The target is a winged helix-turn-helix transcriptional regulator from an Anaerolineales bacterium. The sequence shown may be just one domain of it.

Target: MTTLHWDNGSAYDFFVSLHILHRPDDYGLRKAWAKGVRARLGQPERETLEQIMPMMTAPLHFLQTIDQPKDSATVLANLGALSPVERVERLTLGHDSPPEIVARLHAIREQGSWQEEDVKLLLEAVPQHYSHRMKRQEITQTLSIWANAEEFGEAFLQALSSYRKVFYAEEEERIQPLLAQAEARAQELAARLSLSDLIEELSQGVRVPDHLQAERLILVPSFWLTPLVLYGRLPQNTLIMLFGARPTEMSLVPGDIVPDALHQALKALADPTRLRILRYLSQEPMTPAQLARRLRLRAPTVSHHLYTLRLARLVHLSIEDGDKRRYALRPGAIETTYQNLSGFLSQTNEE

Starting minibinder, 84 residues: SEFEEAEELLEEYIEENEDDEELANYARIALSAVRRMRDGEPLPGIASVEGPDFSLVLENDFGSGEKNYLAVRVRDRVFEFSSR

Backbone model:
Amino acid sequence: MTTLHWDNGSAYDFFVSLHILHRPDDYGLRKAWAKGVRARLGQPERETLEQIMPMMTAPLHFLQTIDQPKDSATVLANLGALSPVERVERLTLGHDSPPEIVARLHAIREQGSWQEEDVKLLLEAVPQHYSHRMKRQEITQTLSIWANAEEFGEAFLQALSSYRKVFYAEEEERIQPLLAQAEARAQELAARLSLSDLIEELSQGVRVPDHLQAERLILVPSFWLTPLVLYGRLPQNTLIMLFGARPTEMSLVPGDIVPDALHQALKALADPTRLRILRYLSQEPMTPAQLARRLRLRAPTVSHHLYTLRLARLVHLSIEDGDKRRYALRPGAIETTYQNLSGFLSQTNEE
Amino acid sequence: SEFEEAEELLEEYIEENEDDEELANYARIALSAVRRMRDGEPLPGIASVEGPDFSLVLENDFGSGEKNYLAVRVRDRVFEFSSR
């Protein structure tokens, strides 16, 4: 049985924001704006960050283990207490880094150099641990960092300190109360929802596959990651999930996703085609193509209906082996709709 | 191709909605995802976003494999892609 835990701190967005500033397209940030923020750094600091931030979202193990308050000042203080070589290790290696890779990187650090054989090893191993494929150039940059770990560890701390001064200190003040609000909202949901329903709510409709189960789940709000969700593995059979904390009363995850569930469900059910879809899905999970064939409709038309049903929380997307995603009836969804309607009709309060 | 069609429509949609920073940002995420799917690259994470005449669902295989899923609706046009 998975136990739910919480972490919170602007230290997470310290690194997430740097990653996004170096990968703006992936996260919907304008390139020119991101370049403008990076240009506030001096050239040596900018060049140091360019070597690593496109490949590193956040050092989740390090961040989880630092003391409160988990802000950028605490990050810099903790890194300052480490040797430069230890900084590289703590920030670039995770709990699940393959031991063979770690041993190779340690050897490269001791030797001060790397070979083509090292590139081949990383090309085979790295795609299992990152959200994007690393190109050969990114791998050779990683190897060069490790070959020069002492120098890079000094430069990296200086670059992170500079980033805090020129941008993140002000941004951090702006987002800290929003991170607190997001956790409070998520904890309120956790008091009413099963763990599975909570994760679906925070991820806007994605269920965690069985192979990602853990004994502990740590939930962390992140402003900069919004609308994306990120998972990571930590020691002691622990999964950490960063969820979006985007801040508006109209567009924050809870406000746009869980408003009038009864109204949305009733609207979704008030369509003959969607009722037929639900009937098919009550028998087995199906792809949009399978439903399109059964209903004699075009696949895009079926996909629109499925999206409407998903937003109404009547179906969920099921990840499966093979190339296809399938939709399934959400267990208990119809009963929940009935209970909500019965409760509404019985209430004495205005809404 | 459907990739090219989706890219063109999303580029137009972003330009038409650049005054709505939130919506434009979601559309940029979708455009980047279409390009990643076109190129056979993994998606950067998981998202589900709903706007007035735009919607986006993207899922990677939680870092376990090569399987990706992307669905985008821009007005009445729906595009759906899965890894290979």

The site includes target residues 23–30, 204–212 and 226–231, along with R246 and parts of 307–325. The binder's second helix lies against the first and third of these stretches, while its first strand makes a backbone hydrogen bond with target V229. Nothing here is measured: all structures and binding effects are computed predictions.

Each round makes substitutions in the binder and compares the variant with the template, the best design so far.

Round 1. Is L58M/E66S worth making?

Result: Probably, yes. A gain in binding is predicted, and this variant becomes the template. Neither original residue has a steady target contact. M58, on the second strand, now rests against target L228, while loop residue S66 grazes target S131. The pose shifts, and binder N25 gains a hydrogen bond to the backbone of target Y27. Flexible methionine may reach L228 more easily, but neither substitution can be credited alone.

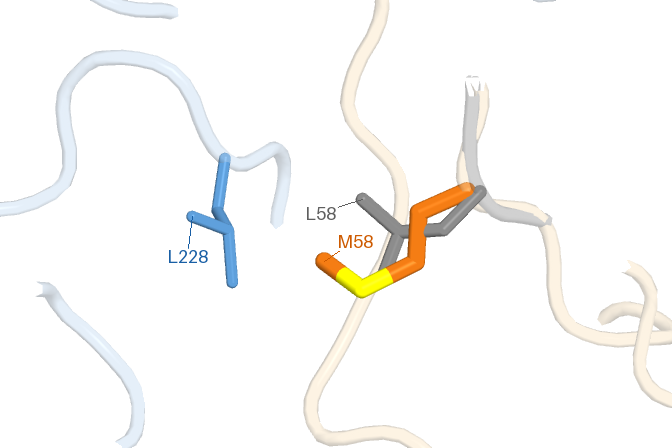
L58M beside target L228, with the old side chain gray, the new one orange and target residues blue. Here and below, any dashes link polar atoms that lie close in one sampled model; the text follows the consensus of the predictions, so the two can differ.

Round 2. Does S32Y/A71M compromise binding relative to the template?

Result: Yes, severely, by prediction, so the template stays. In the template, S32 on the second helix sits against target D25 and hydrogen-bonds to D26, while A71 on the third strand touches target Y307. The variant cannot be placed reliably, so its contacts are unknown. Both substitutions enlarge small interface residues, suggesting crowding, though either could be responsible.

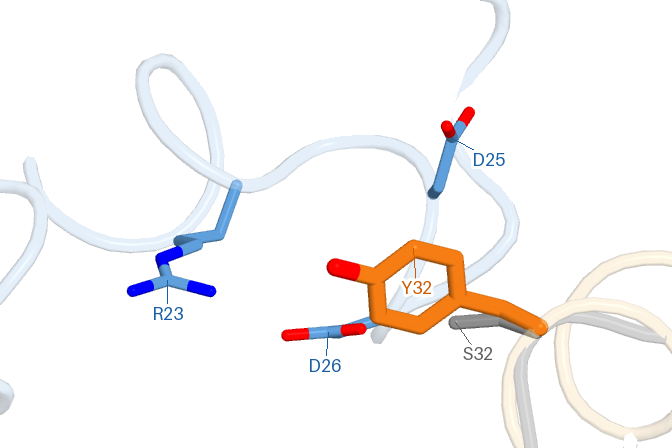
S32Y laid onto the earlier pose, near target R23, D25 and D26.

Round 3. Would I29V leave the binder holding the target any differently?

Result: Yes, it is predicted to bind more weakly, and is dropped. I29, on the second helix, nestles against target Y27 and P227. No trustworthy pose emerges with valine. Being one carbon shorter, it may underfill this nonpolar spot, and it is also less suited to a helix.

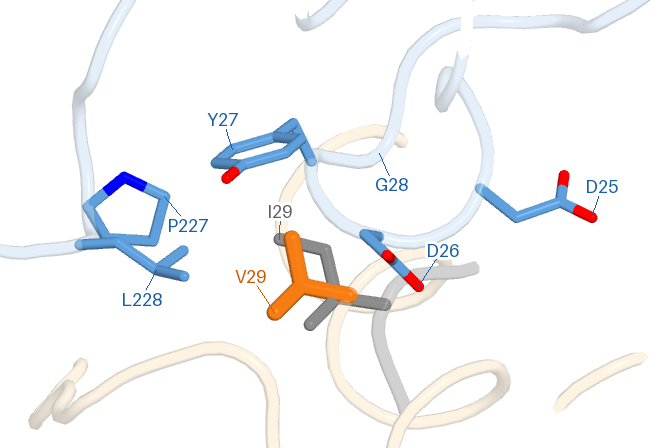
I29V among target D25, D26, Y27, G28, P227 and L228.

Round 4. True or false: S48V makes the binder weaker.

Result: False; predicted binding barely shifts, and the template keeps serine. S48, on the first strand, touches target Q204 and hydrogen-bonds to its backbone. Valine keeps the contact but has no hydroxyl for the bond. Binder N25 also loses its bond to target Y27. These bonds seem dispensable here, or valine's preference for strands may offset their loss.

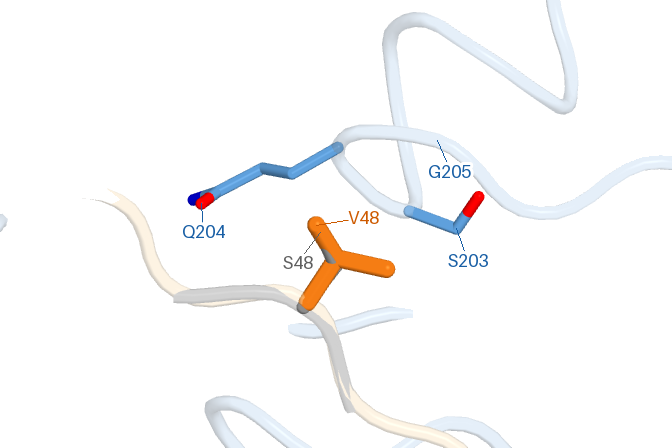
S48V beside target S203, Q204 and G205.

Round 5. If the template acquires N25R, which way does binding move?

Result: Upward, the prediction says, and R25 is carried forward. On the second helix, N25 hydrogen-bonds to target R246 and the backbone of Y27 and G28. Arginine still lies against G28, but bonds to the backbone of target T226. The pose shifts, and binder F62 leaves target P209. Arginine's longer reach may be worth more than the cost of its positive charge near R246.

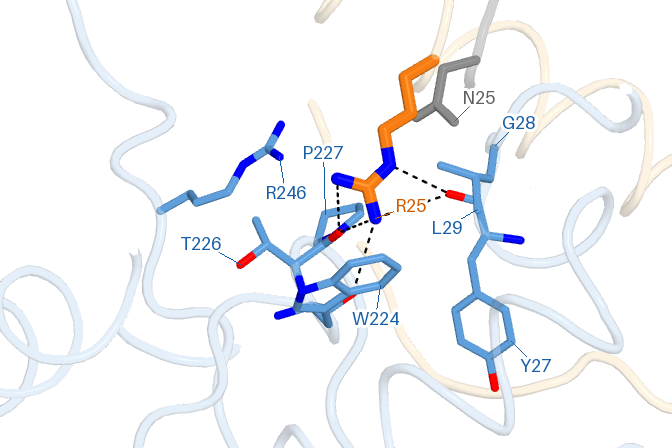
N25R near target Y27, G28, T226 and R246.

Round 6. Is E41F a gain or a loss for binding?

Result: Seemingly neither; the prediction is a wash, and E41 stays. This loop glutamate forms a salt bridge with target K135, which phenylalanine only brushes in a shifted pose. The bridge may contribute little, as is common for charge pairs exposed to water.

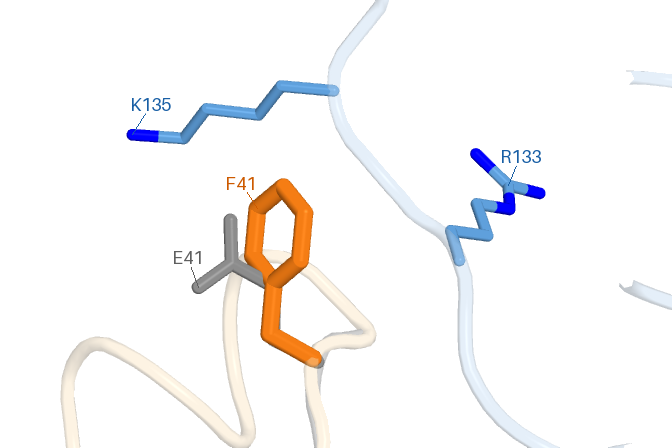
E41F near target R133 and K135.

Round 7. Is E80D worth adopting?

Result: Not for binding; no change is expected, and it is set aside. E80, on the fourth strand, has no lasting target contact. The shorter aspartate meets target Y307 as the pose shifts, but a small charged group probably gains little from an aromatic neighbour.

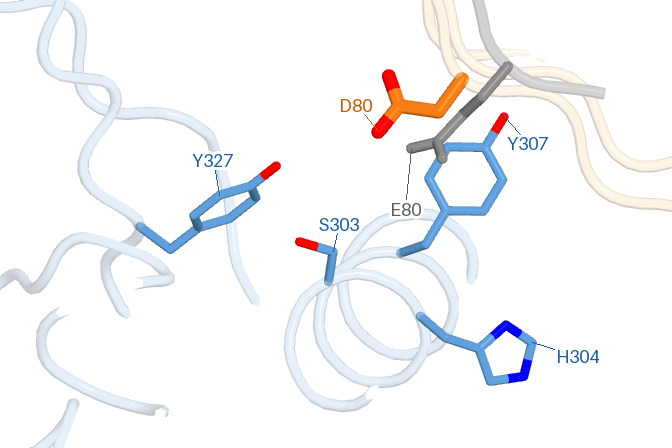
E80D near target S303, H304, Y307 and Y327.

Round 8. Does E21N weaken the hold on the target?

Result: No, it matches the template in predicted binding and does not replace it. E21, on the second helix, only skims target R30. The pose shifts, and neutral asparagine skims both R30 and D256. Such glancing contacts probably leave little to win or lose.

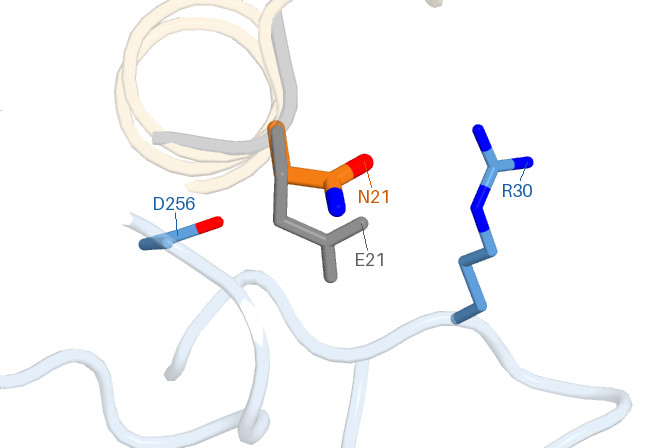
E21N near target R30 and D256.

Round 9. Would P42S make the binder bind any differently?

Result: Yes, more strongly in the model, making this the new template. Loop residue P42 leans on target H132. Serine keeps that contact and, in a shifted pose, adds a hydrogen bond to the backbone of target S131. Proline cannot donate such a bond, so this may explain the gain, as may a more flexible loop.

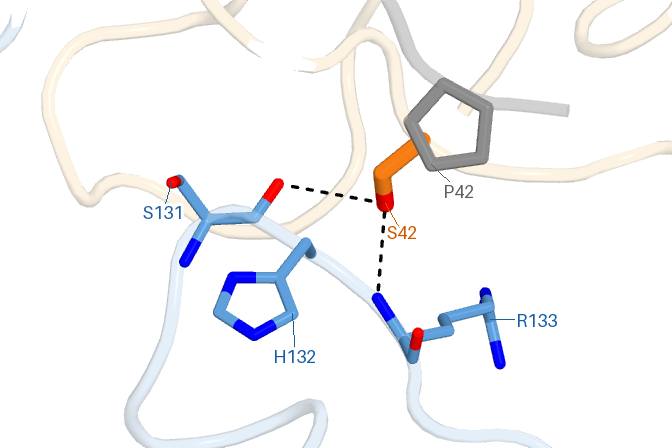
P42S beside target S131, H132 and R133.

Round 10. True or false: V49I weakens binding.

Result: False; computed binding holds roughly level, and valine is retained. Either residue on the first strand sits against target P227. As the pose shifts, binder S48 and E50 gain contacts with target R310, and S48 also meets V206. Meanwhile binder E59 loses its salt bridge to R310, and E50 and A71 leave target L311 and Y307, respectively. These exchanges may cancel out.

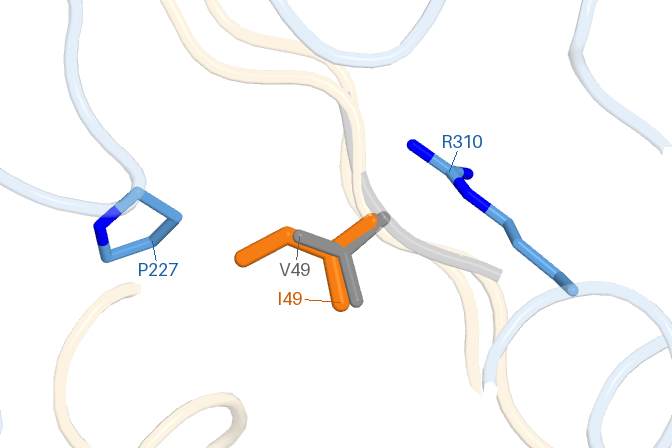
V49I with target P227 and R310.

Round 11. Suppose the template acquires R25N/S82E: where does binding go?

Result: Sharply downward, by prediction, so both substitutions are discarded. R25 hydrogen-bonds to the backbone of target Y27 and T226, whereas asparagine keeps only the contact with G28. Position 82, on the fourth strand, grazes target R325 as either serine or glutamate. Binder V57 gains a contact with target R310. Round 5 suggests that losing arginine contributes, but the share due to S82E is unknown.

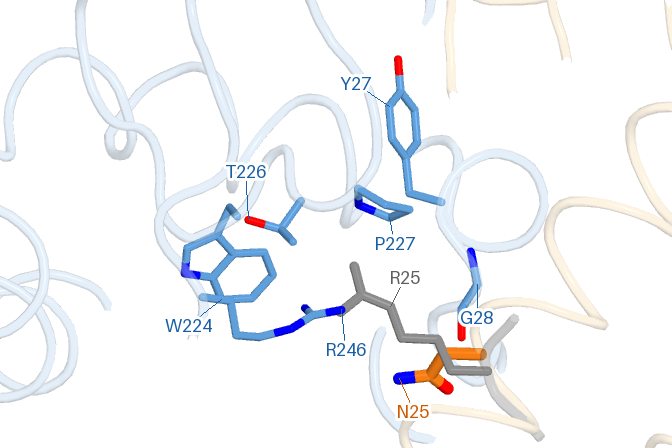
R25N near target Y27, G28, T226 and R246.

Round 12. Does E59N count as a gain or a loss?

Result: A predicted gain, and the variant becomes the template. E59, on the second strand, forms salt bridges with target R310 and R325. Asparagine gives these up and only lightly touches target V206 and I319. The pose shifts: binder E50 meets R310, V57 meets I319, and A71 leaves target Y307. A neutral residue may sit more easily beside nonpolar side chains, or the benefit may come from the repacking.

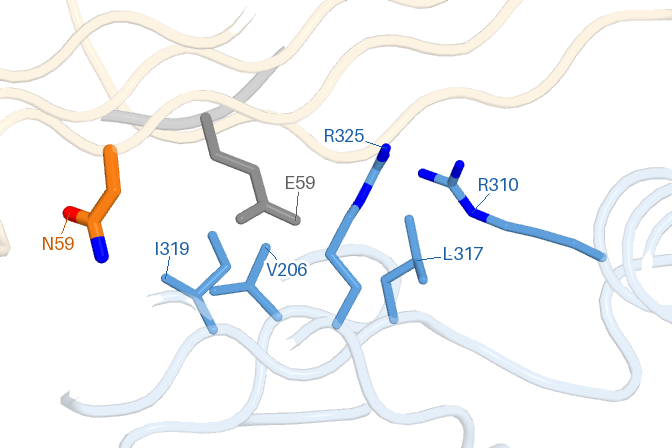
E59N among target V206, R310, L317, I319 and R325.

Round 13. Is there a case for V49L?

Result: Probably not; binding is predicted to fall, and V49 remains. Valine lies snugly against target P227, while leucine makes only faint contact with P227 and Q204. The pose shifts, and binder F62 loses target L212. Since isoleucine is tolerated, shape seems to matter more than size: valine and isoleucine branch next to the backbone, which suits a strand, while leucine branches farther out.

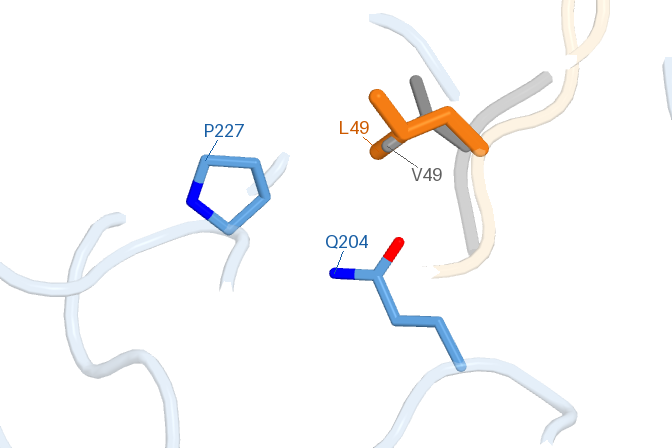
V49L near target Q204 and P227.

Round 14. Does R36E cost the binder any of its grip?

Result: Yes, predicted binding drops, and the template is unchanged. R36, on the second helix, forms a salt bridge with target D26 while lying near positively charged R23. In a shifted pose, glutamate reverses this, pairing with R23 and facing the like charge of D26. The pairing with D26 appears to be the more valuable.

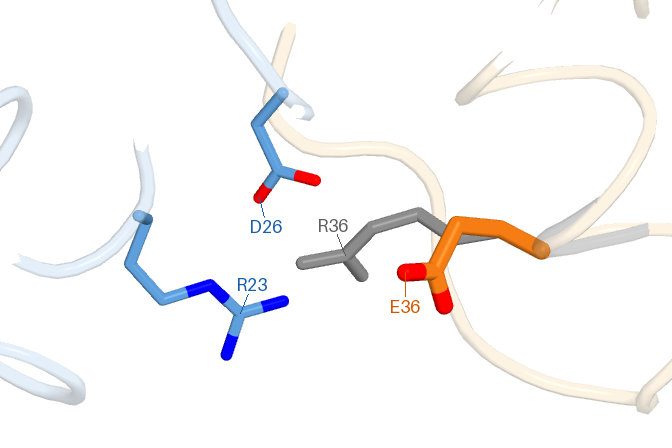
R36E with target R23 and D26.

The best design overall comes from round 12 and carries N25R, P42S, L58M, E59N and E66S. Its interface is modelled with confidence, and it is predicted to bind far better than the start.

Final design: SEFEEAEELLEEYIEENEDDEELARYARIALSAVRRMRDGESLPGIASVEGPDFSLVMNNDFGSGSKNYLAVRVRDRVFEFSSR

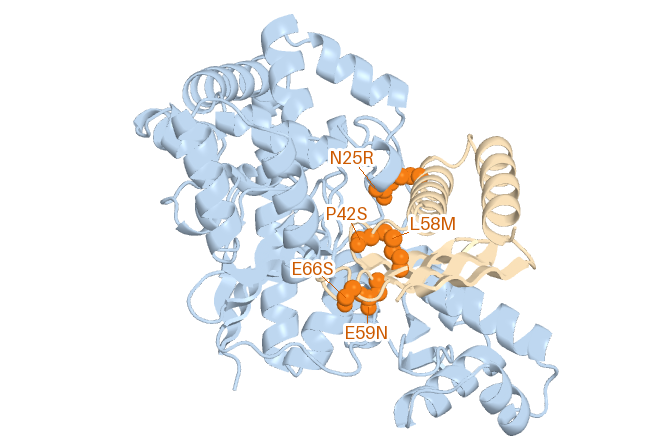
The final complex, with the target pale blue, the binder pale orange and side chains that differ from the start as orange spheres.

Against this target, the predictions favor a binder whose second helix offers arginine at 25 to reach the target backbone at T226, isoleucine at 29 against Y27, P227 and L228, and a positive charge at 36 for D26. On the strands, they favor valine or isoleucine at 49 against target P227 and neutral asparagine over glutamate at 59. Serine is preferred at 42, although its hydrogen bond to target S131 does not persist in the final model.

Binder I46 and F62 supply nonpolar contacts around target Y231, but neither is varied. M58 also meets target L228, with its benefit seen only alongside S66. Positions 21, 41, 48 and 80 tolerate the substitutions tried.

The predictions argue against shortening I29, placing leucine at 49, reversing the charge at 36, enlarging S32 and A71 together, or combining R25N with S82E. They also caution against judging a design by its salt bridges, since giving these up at 59 accompanies a predicted gain.